Researcher: The target is carcinoembryonic antigen-related cell adhesion molecule 1 from Microchiroptera.

Target sequence: MESLSAPVGRGPVPWNWLLLAVSLLNFWSLPTTAQLAIVSTNATEGQDVILRIRNKPPNVRGFMWYRGEEANYKHNIARLGMLQGHRPGPEHSGREQINFDGSLLIKNVTVKDTGIYTIVVYLPDSKKEIGFGRLNVYGE

Starting minibinder: SDDDESVEELPDRLIHIFFSAGAGDAAALARAERLLRRLARKSDDPDLVRFAEQNFRDAFFDPAAQSQ

Modelled complex:
């Protein structure tokens, strides 16, 4: 028969609460290198802007950029395949180009370009990663 | 079954094949063609189908298409 040795939670400072507190503190210090993201960016109308990405994984086979919070094909701005080249998507306005490092150039931005953007990077072995970021374009 | 897949997932799966396929990869071509036929059958968006067909052509037939 298993014996129930002393349950945690008795004493001046319950041990399980200390473990919870330490776990919450470690949550705030989680590593920053694992998560693909778009660097949030501010710009003024008329400028060319580059939306850069952070934490790009190695061996990327292609990039898909989307307008909005979802990787929906209908909101695809463009794609860049490392072997297949650059192609526009349904949301492409003629002002966008994906650089080989995966960043998105948007020429001559307007306030309508303000919003959330989504990046998907396609990797070997049927893997992909998704990242998000915001562009704010201000009028004068 | 395969017909239970969301029509919204098919373009992403096609794009994954297009980015992953090497030249002359007959299995990837056949798989992409099957997914294209399913997309055309299930989608009510002809622009989506045309973009997927363009991706298919770019991936397997003319990846270095000339600038126009």
């Amino acid at each position: 028969m298993e014996s129930l040795s002393a349950p945690v939670g008795r004493g001046p400072v319950p041990w399980n609460w200390l473990l919870l507190a330490v776990s919450l503190l470690n949550f705030w210090s989680l590593p920053t290198t694992a998560q693909l993201a778009i660097v949030s960016t501010n710009a003024t109308e008329g400028q060319d802007v580059i939306l850069r990405i952070r934490n790009k994984p190695p061996n990327v086979r292609g990039f898909m950029w989307y307008r909005g919070e979802e990787a929906n094909y209908k909101h695809n701005i463009a794609r860049l395949g490392m072997l297949q080249g650059h192609r526009p998507g349904p949301e492409h306005s003629g002002r966008e180009q994906i650089n080989f490092d995966g960043s998105l150039l948007i020429k001559n931005v307007t306030v309508k370009d303000t919003g959330i953007y989504t990046i998907v990077v396609y990797l070997p072995d049927s893997k992909k990663e998704i990242g998000f970021g915001r562009l704010n374009v201000y009028g004068e | 079954s395969d017909d239970d897949e969301s029509v919204e997932e098919l373009p992403d799966r096609l794009i994954h094949i297009f980015f992953s396929a090497g030249a002359g990869d007959a299995a990837a071509l056949a798989r992409a063609e099957r997914l294209l036929r399913r997309l055309a059958r299930k989608s009510d968006d002809p622009d989506l189908v045309r973009f997927a067909e363009q991706n298919f052509r770019d991936a397997f037939f003319d990846p270095a298409a000339q600038s126009q």

Every structure and outcome here comes from computation, with nothing measured in an assay.

What do the binder substitutions Pro11Gln, Phe19Glu and Ala21Asn do?

Modeller: The predicted effect is strongly negative, and no reliable pose emerges. In the starting design, our baseline, Pro11 touches target Tyr73, while Phe19 rests against target Arg61, Gly62, Met64, Arg79, Gly81 and Tyr122. Replacing that ring with a charged group probably hurts, though the substitutions cannot be separated.

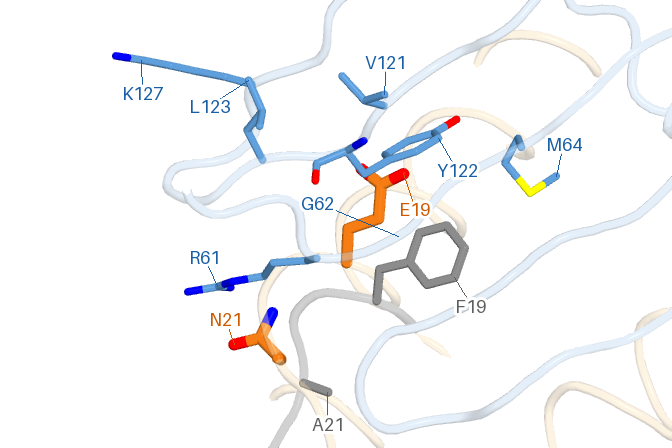
Phe19Glu and Ala21Asn overlaid on the earlier pose near target Arg61, Met64 and Tyr122, with old side chains gray, new ones orange and target residues blue. These views use one predicted model apiece and draw its polar contacts as dashes; a bond that most other predictions lack is treated as absent in the text.

Researcher: What about Asp12Tyr, Asp45Trp and Leu48Met?

Modeller: Computed binding goes down sharply, leaving the binder's placement uncertain. Asp12 and Asp45 form salt bridges with target Lys128 and Lys74 respectively, which uncharged aromatics cannot reproduce. Leu48, beside target Tyr73, changes too, so the blame may be shared.

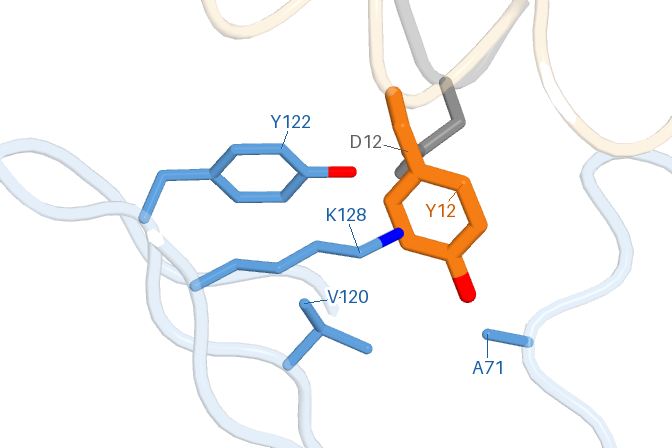
Asp12Tyr overlaid on the earlier pose near target Tyr122 and Lys128.

Researcher: And Phe18Tyr with Ser67Ala?

Modeller: This design is superior by the score and becomes the baseline. Tyr18 keeps the backbone hydrogen bond to target Gln84, packs against Gln84 and Arg79, and hydrogen-bonds to that arginine, although binder Asp58 loses its salt bridge there. Position 67 has no stable contact, so the new hydroxyl is the likelier cause.

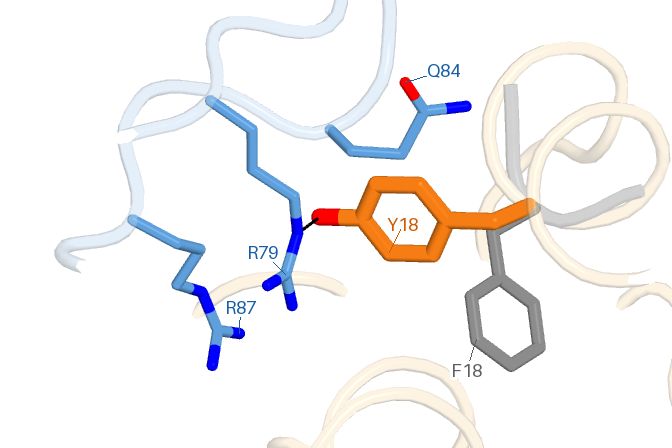
Phe18Tyr with target Arg79, Gln84 and Arg87.

Researcher: How do Phe19Leu, Asn55Asp and Ala59Met fare?

Modeller: They are far inferior by the score. Of Phe19's packing partners on the target, the smaller leucine keeps only Gly62 and Tyr122. Asp55 loses asparagine's hydrogen bonds to target Arg79. It and Met59 now touch target Tyr73 while binder Asp45 and Leu48 let go, suggesting a shifted helix.

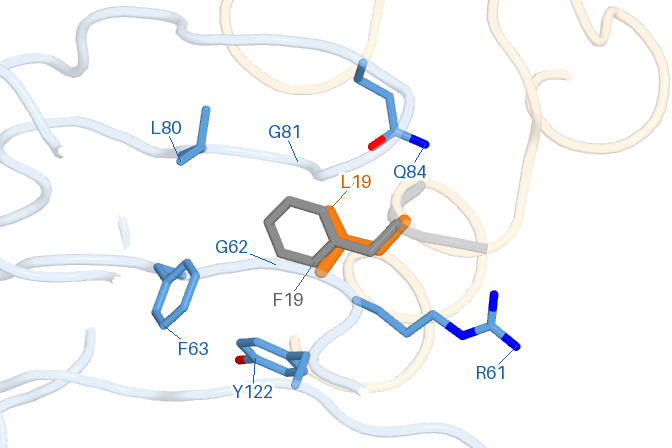
Phe19Leu with target Arg61, Gly62, Gly81 and Tyr122.

Researcher: What happens with Ile15Leu, Leu48Glu and Ala52Tyr?

Modeller: Computed binding goes up, making this the baseline. Leu15 still packs against target Met64 and Tyr122, and Glu48 preserves the contacts with target Tyr73. Tyr52 reaches Tyr73 where alanine did not, and binder Asp45 and Asp47 also close against it. Fuller enclosure of that ring plausibly explains the gain.

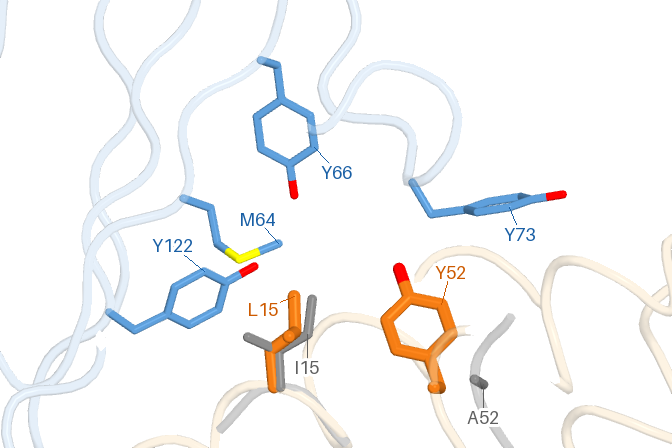
Ile15Leu and Ala52Tyr with target Met64, Tyr73 and Tyr122.

Researcher: And Tyr18Phe with Phe51Leu?

Modeller: The predicted effect is large and negative. Without its hydroxyl, residue 18 loses the hydrogen bond to target Arg79. Leu51 keeps target Pro90 but trades Tyr73 for Lys74, and binder Asp45 and Asp47 also leave Tyr73. Either loss could matter.

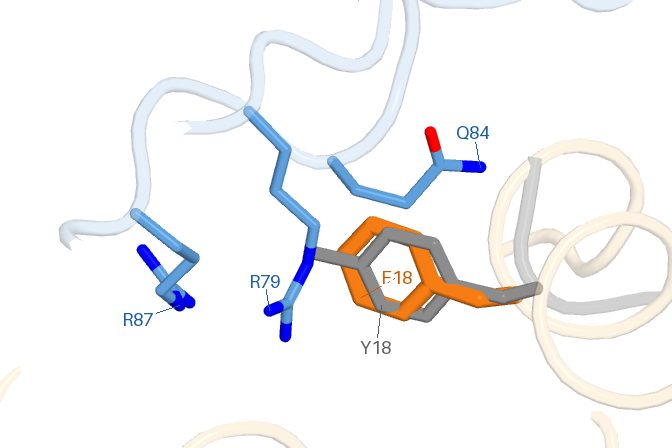
Tyr18Phe with target Arg79, Gln84 and Arg87.

Researcher: What do Phe19Ile and Phe51Met give?

Modeller: A steep fall in computed binding, with no trustworthy arrangement of the chains. Branched isoleucine and flexible methionine are hydrophobic, but may not reproduce the flat surfaces that Phe19 presents around target Gly62 and Phe51 presents to target Tyr73.

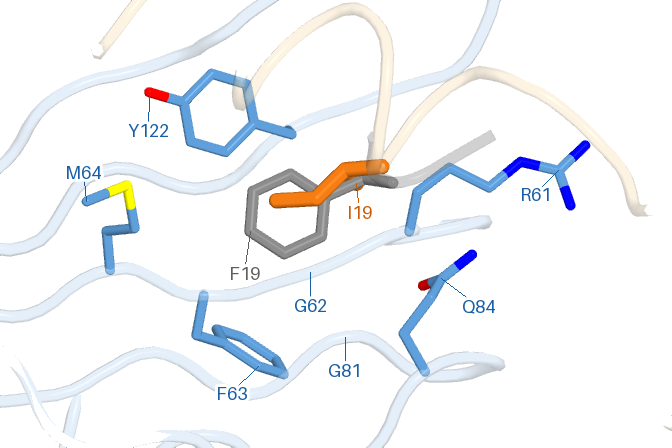
Phe19Ile with target Gly62, Met64, Gly81 and Tyr122.

Researcher: How about Phe19Thr, Asp45Ala and Asp58Thr?

Modeller: By the score this design is much inferior, and its pose is unresolved. Threonine seems too small for Phe19's site, alanine lacks the carboxylate of Asp45, which hydrogen-bonds to target Tyr73, and Asp58's contact with target Arg87 is also at stake.

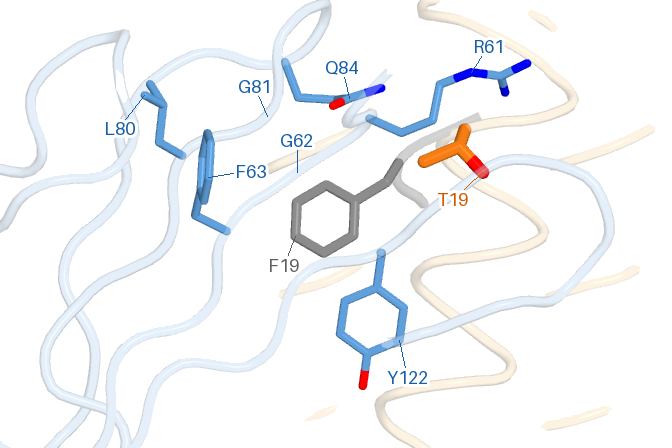
Phe19Thr overlaid on the earlier pose near target Gly62, Gly81 and Tyr122.

Researcher: What comes of Phe51Trp with Asn55Glu?

Modeller: The predicted effect is neutral, so the baseline stays. Tryptophan keeps the packing against target Tyr73 and Pro90, suggesting room for a larger aromatic. Glu55 exchanges a hydrogen bond to target Arg79 for a salt bridge, while binder Asp47 slips off Tyr73.

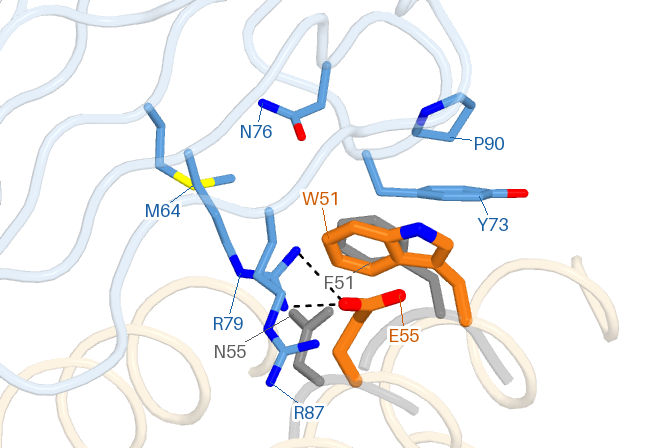
Phe51Trp and Asn55Glu with target Tyr73, Arg79 and Pro90.

Researcher: And His16Tyr, Asp45Ile and Asp58Ser?

Modeller: Computed binding goes down a long way. His16 lies against target Tyr122, Ser126 and Lys127, whereas the longer tyrosine moves to Pro124, Asp125 and Ser126. Ile45 loses target Tyr73 and Ser58 loses target Arg87. Tyr16's new hydrogen bonds to the target backbone apparently cannot compensate.

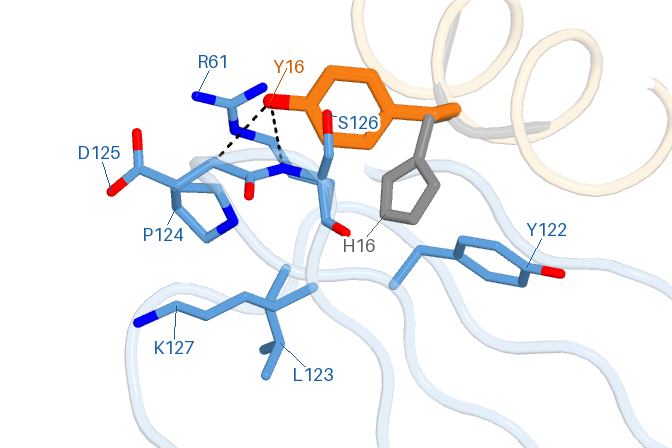
His16Tyr with target Tyr122, Pro124, Asp125 and Ser126.

Researcher: What about Glu5Leu, Ser20Ala and Asn55Val?

Modeller: The predicted effect is positive, and this becomes the baseline. Ala20 packs against target Arg61 in place of a hydrogen bond, and Val55 gives up its hydrogen bond to target Arg79 but keeps the packing. Small nonpolar groups may suit the arginines' hydrocarbon stems. Position 5 makes no lasting contact, and no substitution is isolated.

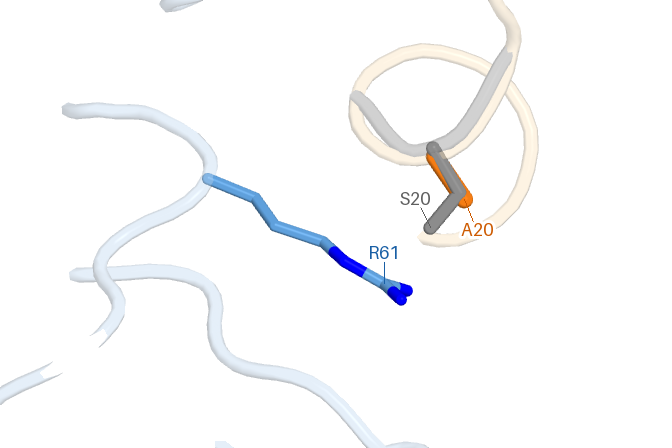
Ser20Ala with target Arg61.

Researcher: How does Phe19Ala with Val55Tyr do?

Modeller: It is greatly inferior by the score. Ala19 retains only target Arg61, and binder Tyr18 loses its hydrogen bond to target Arg79. Tyr55 gains target Met64 and a hydrogen bond to Asn76, but these seemingly cannot make up for the missing ring.

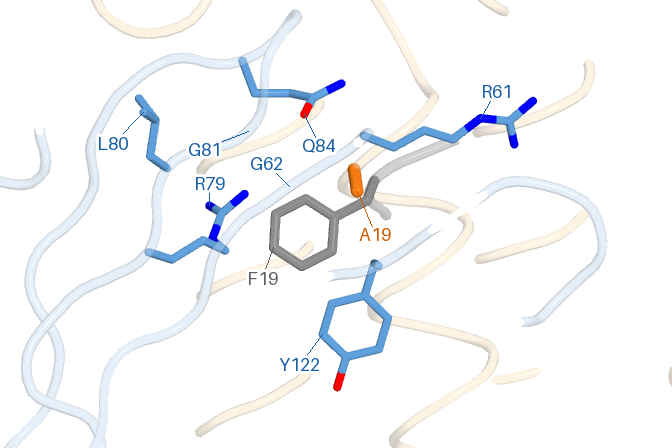
Phe19Ala with target Arg61, Gly62, Gly81 and Tyr122.

Researcher: And Ser6Thr with Asp12Glu?

Modeller: Computed binding holds level. Glu12 keeps the salt bridge to target Lys128 and the hydrogen bond to Tyr122, adding some packing on that tyrosine. Position 6 has no persistent contact, and binder Asp58 loses a salt bridge to target Arg87.

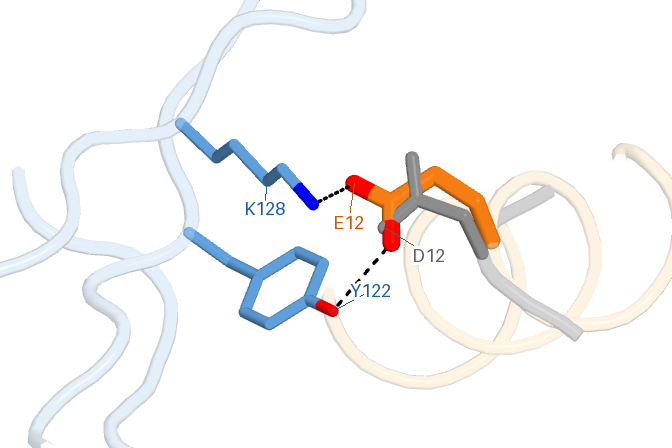
Asp12Glu with target Tyr122 and Lys128.

Researcher: What if Asp12Glu comes with Ala23Pro?

Modeller: The design ties with the baseline by the score. Glutamate again does aspartate's job, and loop position 23 does not engage the target as either residue.

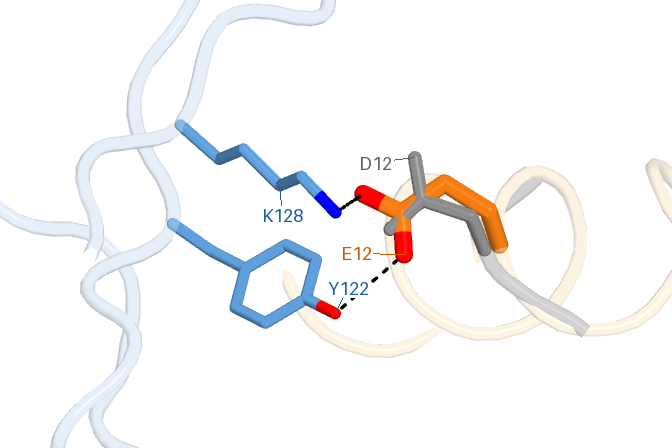
Asp12Glu beside target Tyr122 and Lys128.

Researcher: And Asp12Glu with Ala21Ser and Phe61Gly?

Modeller: The predicted effect is negligible. Glu12 matches aspartate's contacts, and residue 21 bonds to target Gln84 through the backbone, which serine preserves. Binder position 61 has no regular target partner.

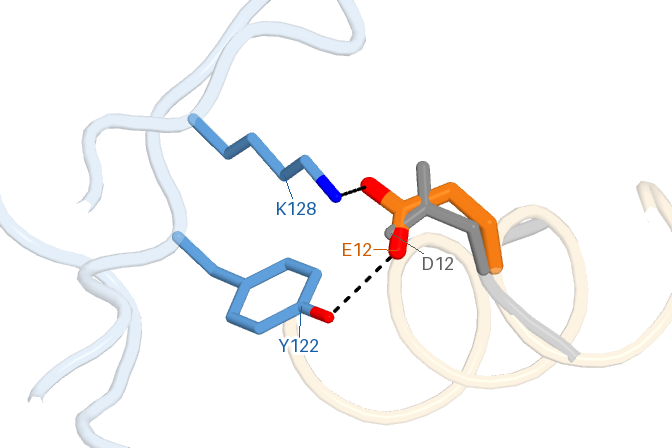
Asp12Glu near target Tyr122 and Lys128.

Researcher: What about just Asp12Glu and Ala21Ser?

Modeller: Computed binding is essentially unchanged. The polar links to target Tyr122, Lys128 and Gln84 persist, suggesting that either acid serves at position 12.

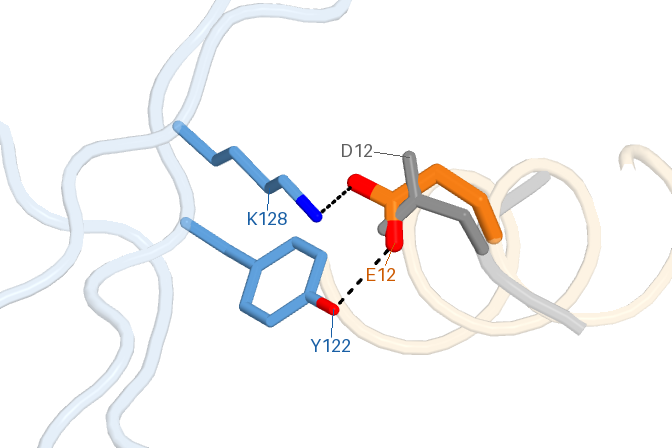
Asp12Glu shown with target Tyr122 and Lys128.

Researcher: And Ala23Pro with Arg38Val?

Modeller: The score barely distinguishes it from the baseline, which stays. Neither position holds onto the target before or after.

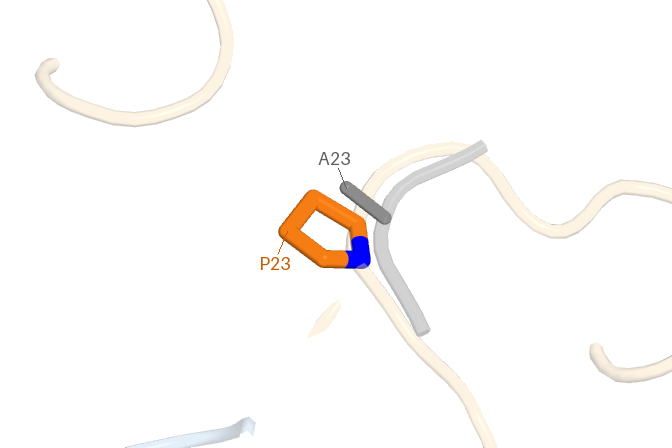
Ala23Pro, with no target residue close enough to draw.

Researcher: Which design is best overall?

Modeller: The one carrying Glu5Leu, Ile15Leu, Phe18Tyr, Ser20Ala, Leu48Glu, Ala52Tyr, Asn55Val and Ser67Ala. Its interface is confidently modelled, and its predicted binding is far above the starting design's.

Its sequence is: SDDDLSVEELPDRLLHIYFAAGAGDAAALARAERLLRRLARKSDDPDEVRFYEQVFRDAFFDPAAQAQ

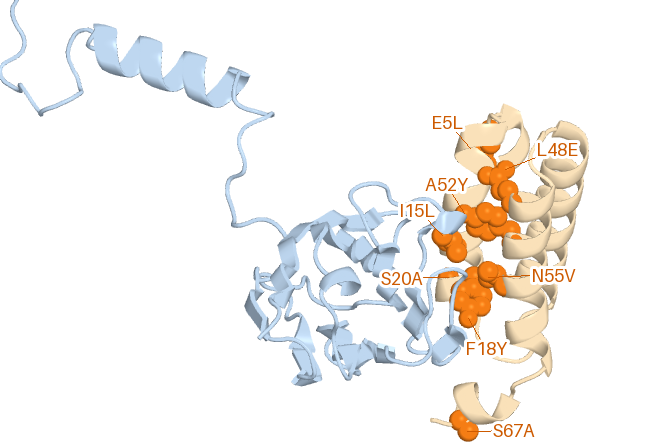
The whole final complex, with the target pale blue, the binder pale orange and side chains that differ from the start as orange spheres.

Researcher: What does this target want from a binder?

Modeller: On the binder's first helix, the predictions favor phenylalanine at 19, spanning the target surface around Gly62, Met64, Gly81 and Tyr122. Around it they favor tyrosine at 18 for target Arg79, an acid at 12 for Lys128 and Tyr122, an aliphatic residue at 15, histidine at 16 and alanine at 20.

On and just before the third helix, they favor surrounding target Tyr73 with aromatics at 51 and 52, supported by Asp45, Asp47 and Glu48. Binder Val55 suits target Arg79, and Asp58 pairs with both Arg79 and Arg87 in the best design.

They argue against giving up the ring at 19 or 51, or the acid at 12, 45 or 58. Every such design falls sharply in computed binding, though always with other substitutions present, so each position's share is an inference.